The binder covered a largely hydrophobic patch on the nucleoplasmin-like domain-containing protein from Nyssaceae, made up of β-strands and their neighbouring loops. It was a 112-residue nanobody, with its second complementarity-determining region (CDR2) and nearby framework lying against this surface. No experimental data were used: all structures and effects on binding are computational predictions.

Target sequence: MVFWGMEVQPGELSVCPMIRRGAKIYITQATLGDGPTEEKCILLCAGGRLRTPPIFLCSLPAGRKDSCPLNLEIDDEVIFSVAGERSIHISGFVRE

Starting nanobody sequence: EVQLVESGGGLVQAGGSLRLSCVASGITIKNNQMAWYRQPPGNERDWVATILLNVTFYADSVKGRFTVSRDNAKNTLYLQMNSLEPEDTATYYCWDQDNNIWGQGTLVTVSS

Predicted structure:
Amino acid sequence: MVFWGMEVQPGELSVCPMIRRGAKIYITQATLGDGPTEEKCILLCAGGRLRTPPIFLCSLPAGRKDSCPLNLEIDDEVIFSVAGERSIHISGFVRE
Amino acid sequence: EVQLVESGGGLVQAGGSLRLSCVASGITIKNNQMAWYRQPPGNERDWVATILLNVTFYADSVKGRFTVSRDNAKNTLYLQMNSLEPEDTATYYCWDQDNNIWGQGTLVTVSS
Repeated sequence: MVFWGMEVQPGELSVCPMIRRGAKIYITQATLGDGPTEEKCILLCAGGRLRTPPIFLCSLPAGRKDSCPLNLEIDDEVIFSVAGERSIHISGFVRE
Repeated sequence: EVQLVESGGGLVQAGGSLRLSCVASGITIKNNQMAWYRQPPGNERDWVATILLNVTFYADSVKGRFTVSRDNAKNTLYLQMNSLEPEDTATYYCWDQDNNIWGQGTLVTVSS
């Protein structure tokens, strides 16, 4: 297994990087990035074809909950975004 | 009483523009996940756009042509529709996903 992570910037769409055919990304944690102590940030996810609305993955009220466990398996194009003023780092691993 | 009221629909020529409004009363929408949906004649209701705080998502079919926005002081959600096509003909609905409240809809007809 190889470590994988990306920083999702607030207010923009971040396309999950292309992985080679047959590999999957397993996302296990979201962690609030630096910024104002009392900011709440929401991690959102949508399919890359944008035919359905985005889904909440987790809400991180800064100063109360700065990280959240995830159990995502990604094998197709996915778009991430953060509602709020801070970035969210998502991390996990790649496995074939 | 809690309600969402859409307005701004009408008849427009292909290539034209319209701006739809959705005025909320009885609730405050600034922190809510708000969406626009549309129902073409004889078809199912389709997702158009979503806004939550500073993030917007658009269905691929309207990306680059439509813009969702919110005026918190007026408690109003907007949909700016540009470069309209006959395929955009539908009744457009505003939805507050947090409270699961729909508006009554406003009809948009795009003629060729």

Residues were numbered sequentially along each chain, not by an antibody scheme. In the starting model, binder Leu52 and Phe57 lay on the target's strands, while binder Leu53, Asn54 and Val55 gathered around target Ala83 and Gly84. In the framework, binder Trp47 covered the target loop from Leu50 to Pro54, and binder Asp60 formed a backbone-to-backbone hydrogen bond with target Leu50. Each mutant was made from the best design so far and compared with it. All substitutions were in the binder.

The first mutant, p.Thr50Gln/p.Val55Phe in CDR2, was predicted to impair binding. Binder Thr50 had rested on target Pro54 and binder Val55 on target Ala83, but the mutant could not be placed reliably on the target. Both new side chains were larger and may have crowded the interface, although their effects could not be separated. The pair was discarded.

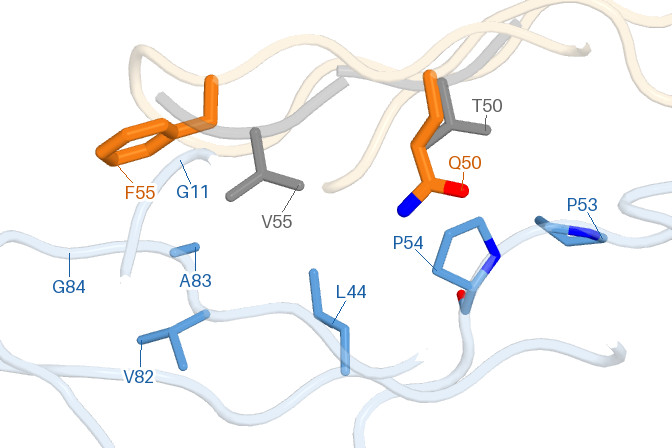
Binder p.Thr50Gln/p.Val55Phe near target Pro54 and Ala83, with old side chains in gray, new ones in orange and target residues in blue. These views use one predicted model apiece and draw its polar contacts as dashes; some don't hold up in repeat predictions, and the text doesn't count them.

For p.Val55His, the predicted effect was negative. The compact valine had met the methyl group of target Ala83, whereas histidine left the binding geometry uncertain. A wider, more polar ring may have fitted this spot poorly, and valine was kept.

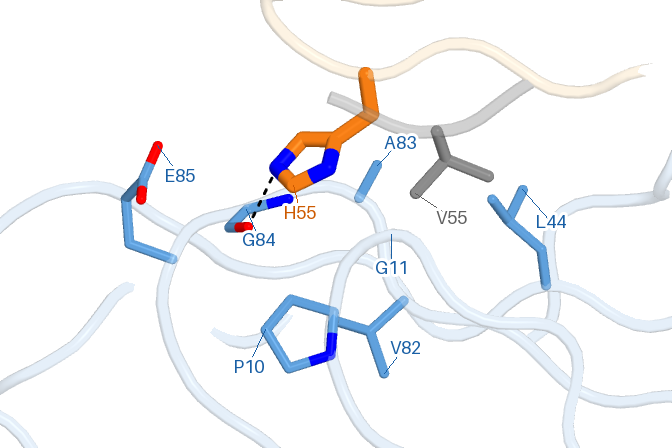
Binder p.Val55His near target Gly11, Ala83 and Gly84.

The CDR2 substitution p.Phe57Trp left predicted binding essentially unchanged. Phenylalanine had contacted target Leu13, Leu44, Ala46, Pro54 and Ser81. Tryptophan preserved these contacts, reached target Cys45, Leu50, Ile79 and Phe80, and hydrogen-bonded to Ser81. The site apparently had room for a larger aromatic ring, but the wider contact brought no clear gain, so phenylalanine stayed.

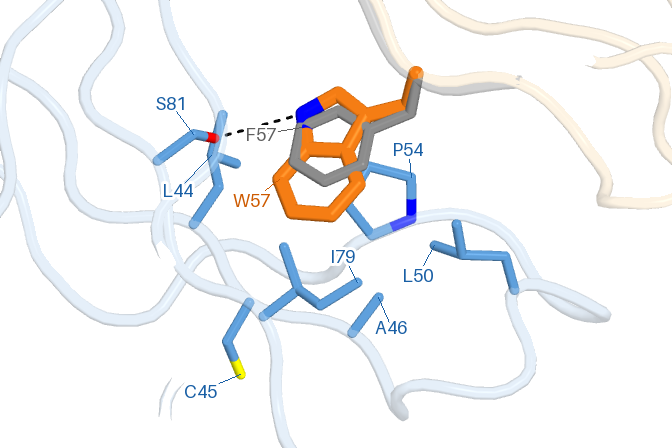
Binder p.Phe57Trp among target Leu44, Ala46, Pro54, Ile79 and Ser81.

With p.Leu52Gly, also in CDR2, binding was predicted to be impaired. The leucine had nestled against target Ile42, Leu44, Phe56 and Ala83, and no dependable complex emerged without it. Glycine probably left this hydrophobic cluster uncovered and may also have loosened the loop. Leucine was retained.

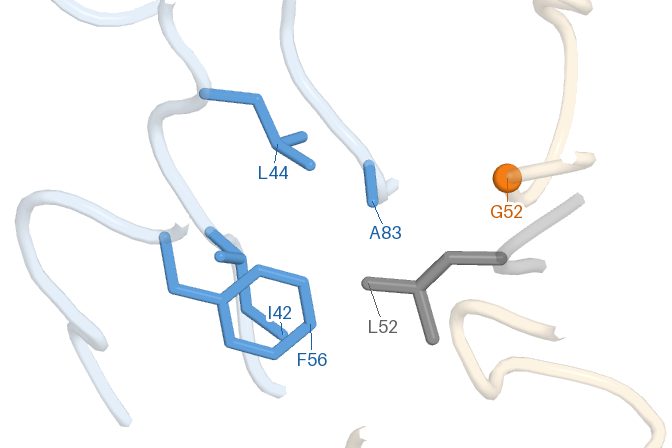
Binder p.Leu52Gly beside target Ile42, Leu44, Phe56 and Ala83.

The predicted effect of p.Phe57Leu was negative. The ring that had spanned target Leu13, Leu44 and Pro54 gave way to a smaller, branched side chain, and the model no longer settled on a clear orientation. Hydrophobicity alone seemed insufficient here, and the mutant was set aside.

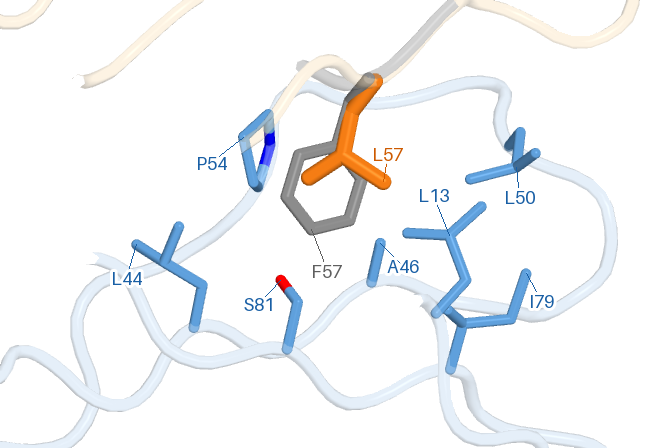
Binder p.Phe57Leu facing target Leu13, Leu44, Ala46 and Pro54.

In CDR2, p.Asn54Gly was predicted to impair binding. Asparagine had hydrogen-bonded to the backbone of target Gly84, while the glycine mutant had no well-defined position on the target. Removing the amide plausibly cost the loop a polar anchor, and asparagine remained.

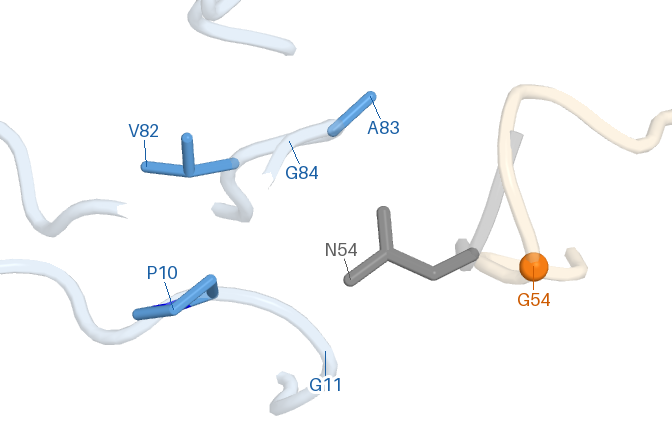
Binder p.Asn54Gly near target Ala83 and Gly84.

The p.Phe57Arg mutant had a negative predicted effect and was dropped. The aromatic contacts with target Leu13, Leu44 and Ala46 were not replaced by any trustworthy arrangement. Arginine is large and has a flat end, but burying its charge among nonpolar side chains would probably be costly.

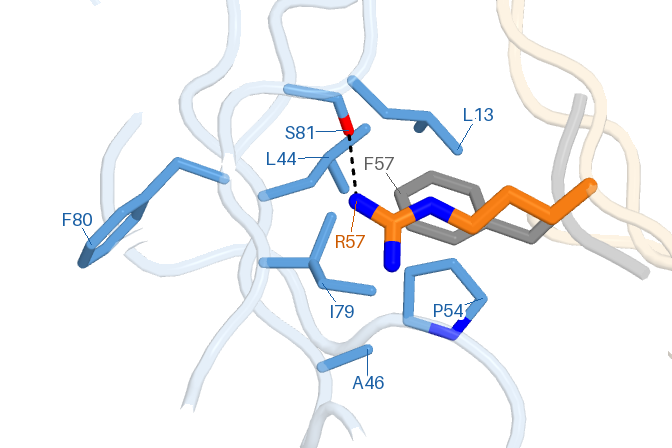
Binder p.Phe57Arg near target Leu13, Leu44, Ile79 and Ser81.

Binding was predicted to be impaired by p.Phe57Ser, which was not kept. The placement of the nanobody became uncertain, and a small, polar serine presumably could not fill the space between target Leu13, Leu44 and Pro54. Of the residues tried here, only the two aromatics supported the interface.

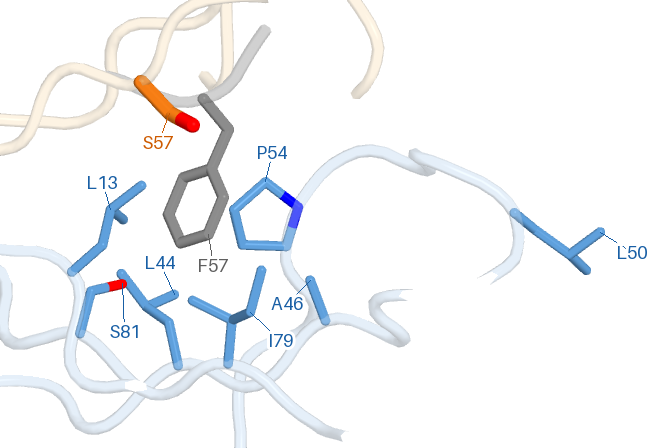
Binder p.Phe57Ser facing target Leu13, Leu44, Pro54 and Ser81.

For p.Val55Tyr, the prediction was negative. Replacing the valine that lay on target Ala83 again gave no credible complex. Every ring tried at this position had accompanied a loss, suggesting limited room, and the starting sequence remained the best design so far.

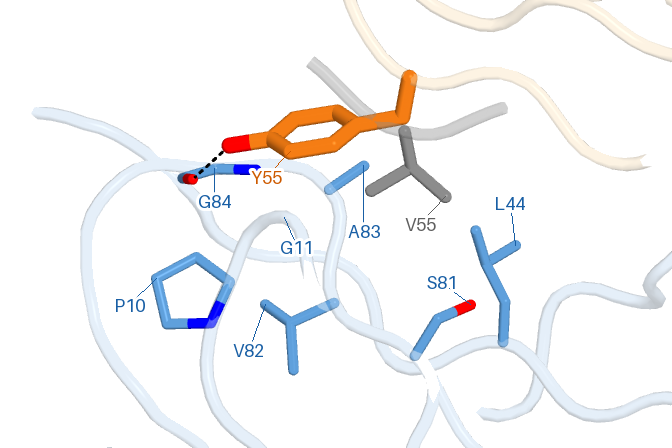
Binder p.Val55Tyr near target Gly11, Ser81, Ala83 and Gly84.

The CDR3 substitution p.Gln97Glu was predicted to improve binding. Neither glutamine nor glutamate touched the target consistently, so direct contacts did not explain the gain. The added negative charge might have acted at a distance or on the nanobody's own conformation. This mutant became the best design so far.

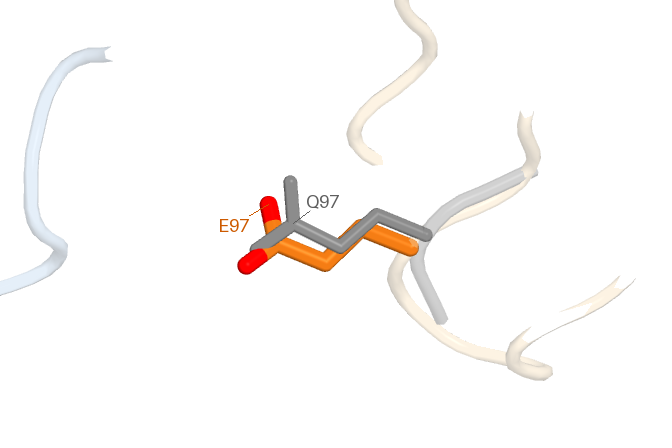
Binder p.Gln97Glu, with no target residue close enough to be drawn.

On that background, p.Asn54Met had a strongly negative predicted effect. Methionine lacks the amide with which asparagine could bond to the backbone of target Gly84, and no convincing bound arrangement was found. A longer, nonpolar side chain seemed ill suited to this loop, and it was rejected.

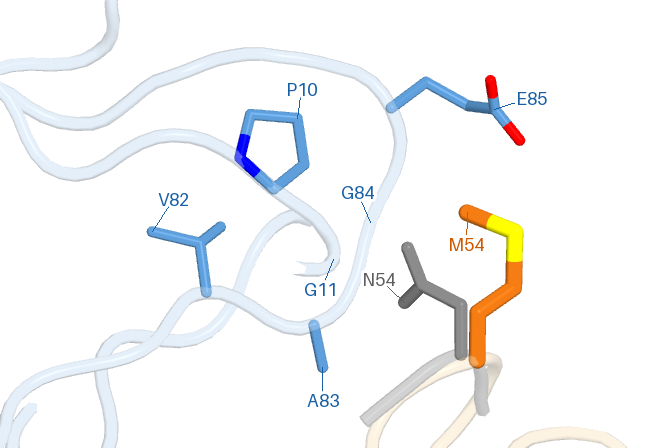
Binder p.Asn54Met near target Ala83, Gly84 and Glu85.

Together, p.Gln33Lys/p.Phe57Leu were predicted to impair binding. Binder Gln33, in CDR1, had lain against target Phe56 in the starting model but by now only grazed target Leu44 and Pro54. Lysine contacted Phe56 and hydrogen-bonded to the Pro54 backbone. Binder Leu57 kept target Leu13 and Pro54 but lost Leu44, Ala46 and Ser81. Because p.Phe57Leu had been unfavorable alone, it was the likelier cause, and the effect of lysine remained unresolved. Neither was carried forward.

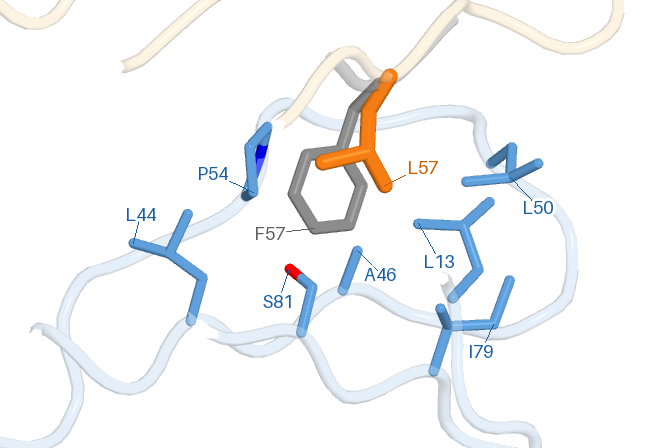
Binder p.Phe57Leu, one substitution of the pair, near target Leu13, Leu44 and Pro54.

For p.Asn31Asp/p.Asn100Lys, in CDR1 and CDR3 respectively, the predicted effect was positive. Neither position made lasting contact with the target before or after, leaving the gain unexplained by the interface. Two neutral amides became opposite charges, but neither change was tested alone. Both joined Glu97 in the best design so far.

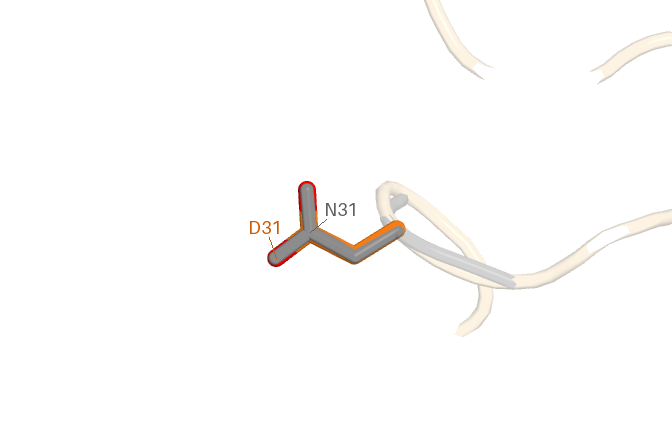
Binder p.Asn31Asp, one substitution of the pair, with no target residue close enough to be drawn.

At the end of CDR2, p.Ala59Met was predicted to impair binding. Alanine and methionine both merely brushed target Leu50, so the extra bulk added no packing. The contacts offered no clear reason for the loss, and alanine was kept.

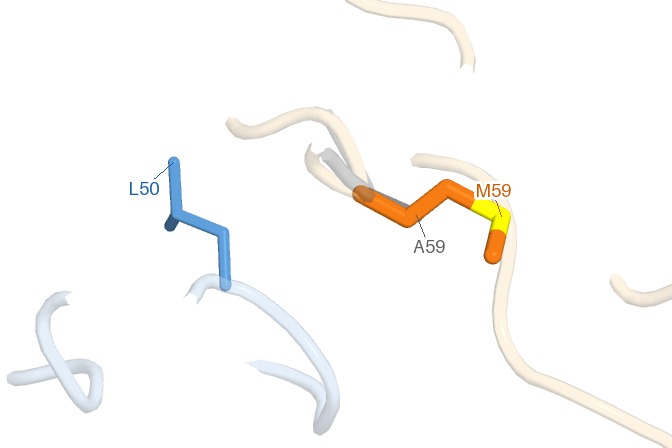
Binder p.Ala59Met beside target Leu50.

The p.Gln33Met mutant was predicted to improve binding. Where glutamine had only skimmed target Leu44 and Pro54, methionine settled against target Phe56. Its flexible, sulfur-containing side chain probably suited the aromatic ring better than a polar amide did. The substitution was added to the best design so far.

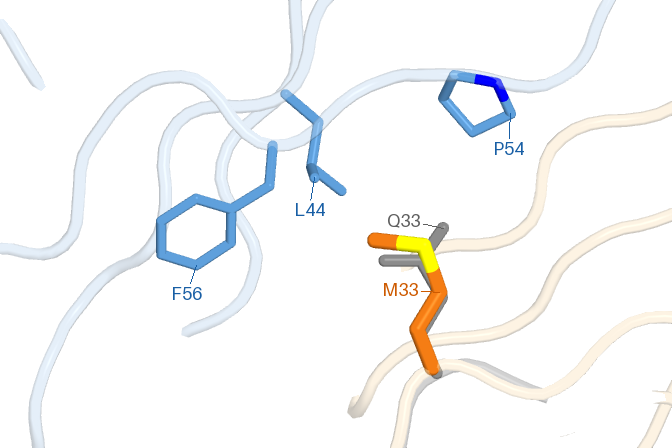
Binder p.Gln33Met near target Leu44, Pro54 and Phe56.

With p.Asn54Leu, the predicted effect was strongly negative. Asparagine had both touched target Gly84 and hydrogen-bonded to its backbone, whereas leucine made no persistent target contact. Neighbouring binder Val55 also lost its contact with target Ser81. Since leucine resembles asparagine in size, this result, with those for glycine and methionine, pointed to a need for the polar amide. The mutant was discarded.

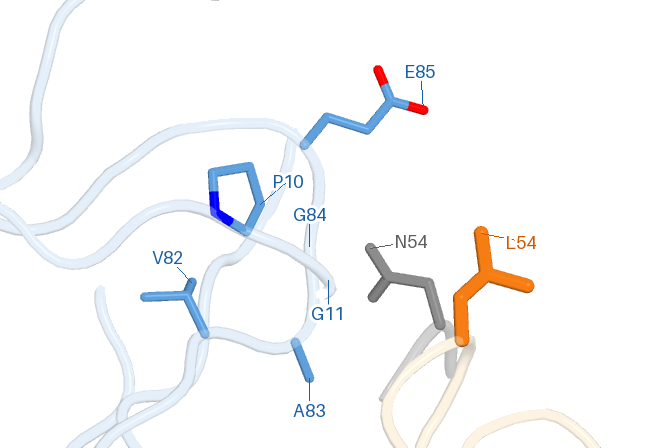
Binder p.Asn54Leu near target Gly11, Ala83 and Gly84.

The best design overall carried p.Asn31Asp/p.Gln33Met/p.Gln97Glu/p.Asn100Lys, with CDR2 unchanged. It was predicted to bind far better than the starting nanobody, and its interface was modelled with confidence.

Final nanobody sequence: EVQLVESGGGLVQAGGSLRLSCVASGITIKDNMMAWYRQPPGNERDWVATILLNVTFYADSVKGRFTVSRDNAKNTLYLQMNSLEPEDTATYYCWDEDNKIWGQGTLVTVSS

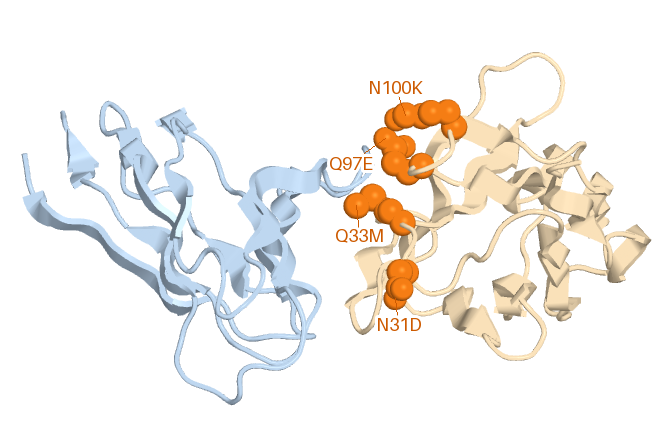
The final complex, with the target in pale blue, the binder in pale orange and side chains that differ from the start as orange spheres.

Overall, the predictions favored hydrophobic coverage of the target's strands with a polar anchor at the edge. In the binder, this meant an aromatic residue at position 57 over target Leu13, Leu44, Ala46, Pro54 and Ser81, and leucine at 52 against target Ile42, Leu44 and Ala83. It also meant compact valine at 55 near target Gly11, Ser81 and Ala83, asparagine at 54 bonding to the target Gly84 backbone, and methionine at 33 on target Phe56. Binder Trp47, Thr50, Leu53 and Asp60 completed the interface but were not tested individually. The charged binder residues Glu97 and, as a pair, Asp31 and Lys100 were favored without steady target contact. The predictions argued against nonaromatic residues at binder position 57, rings at 55, glycine at 52, methionine at 59 and, most strongly, nonpolar replacements for Asn54.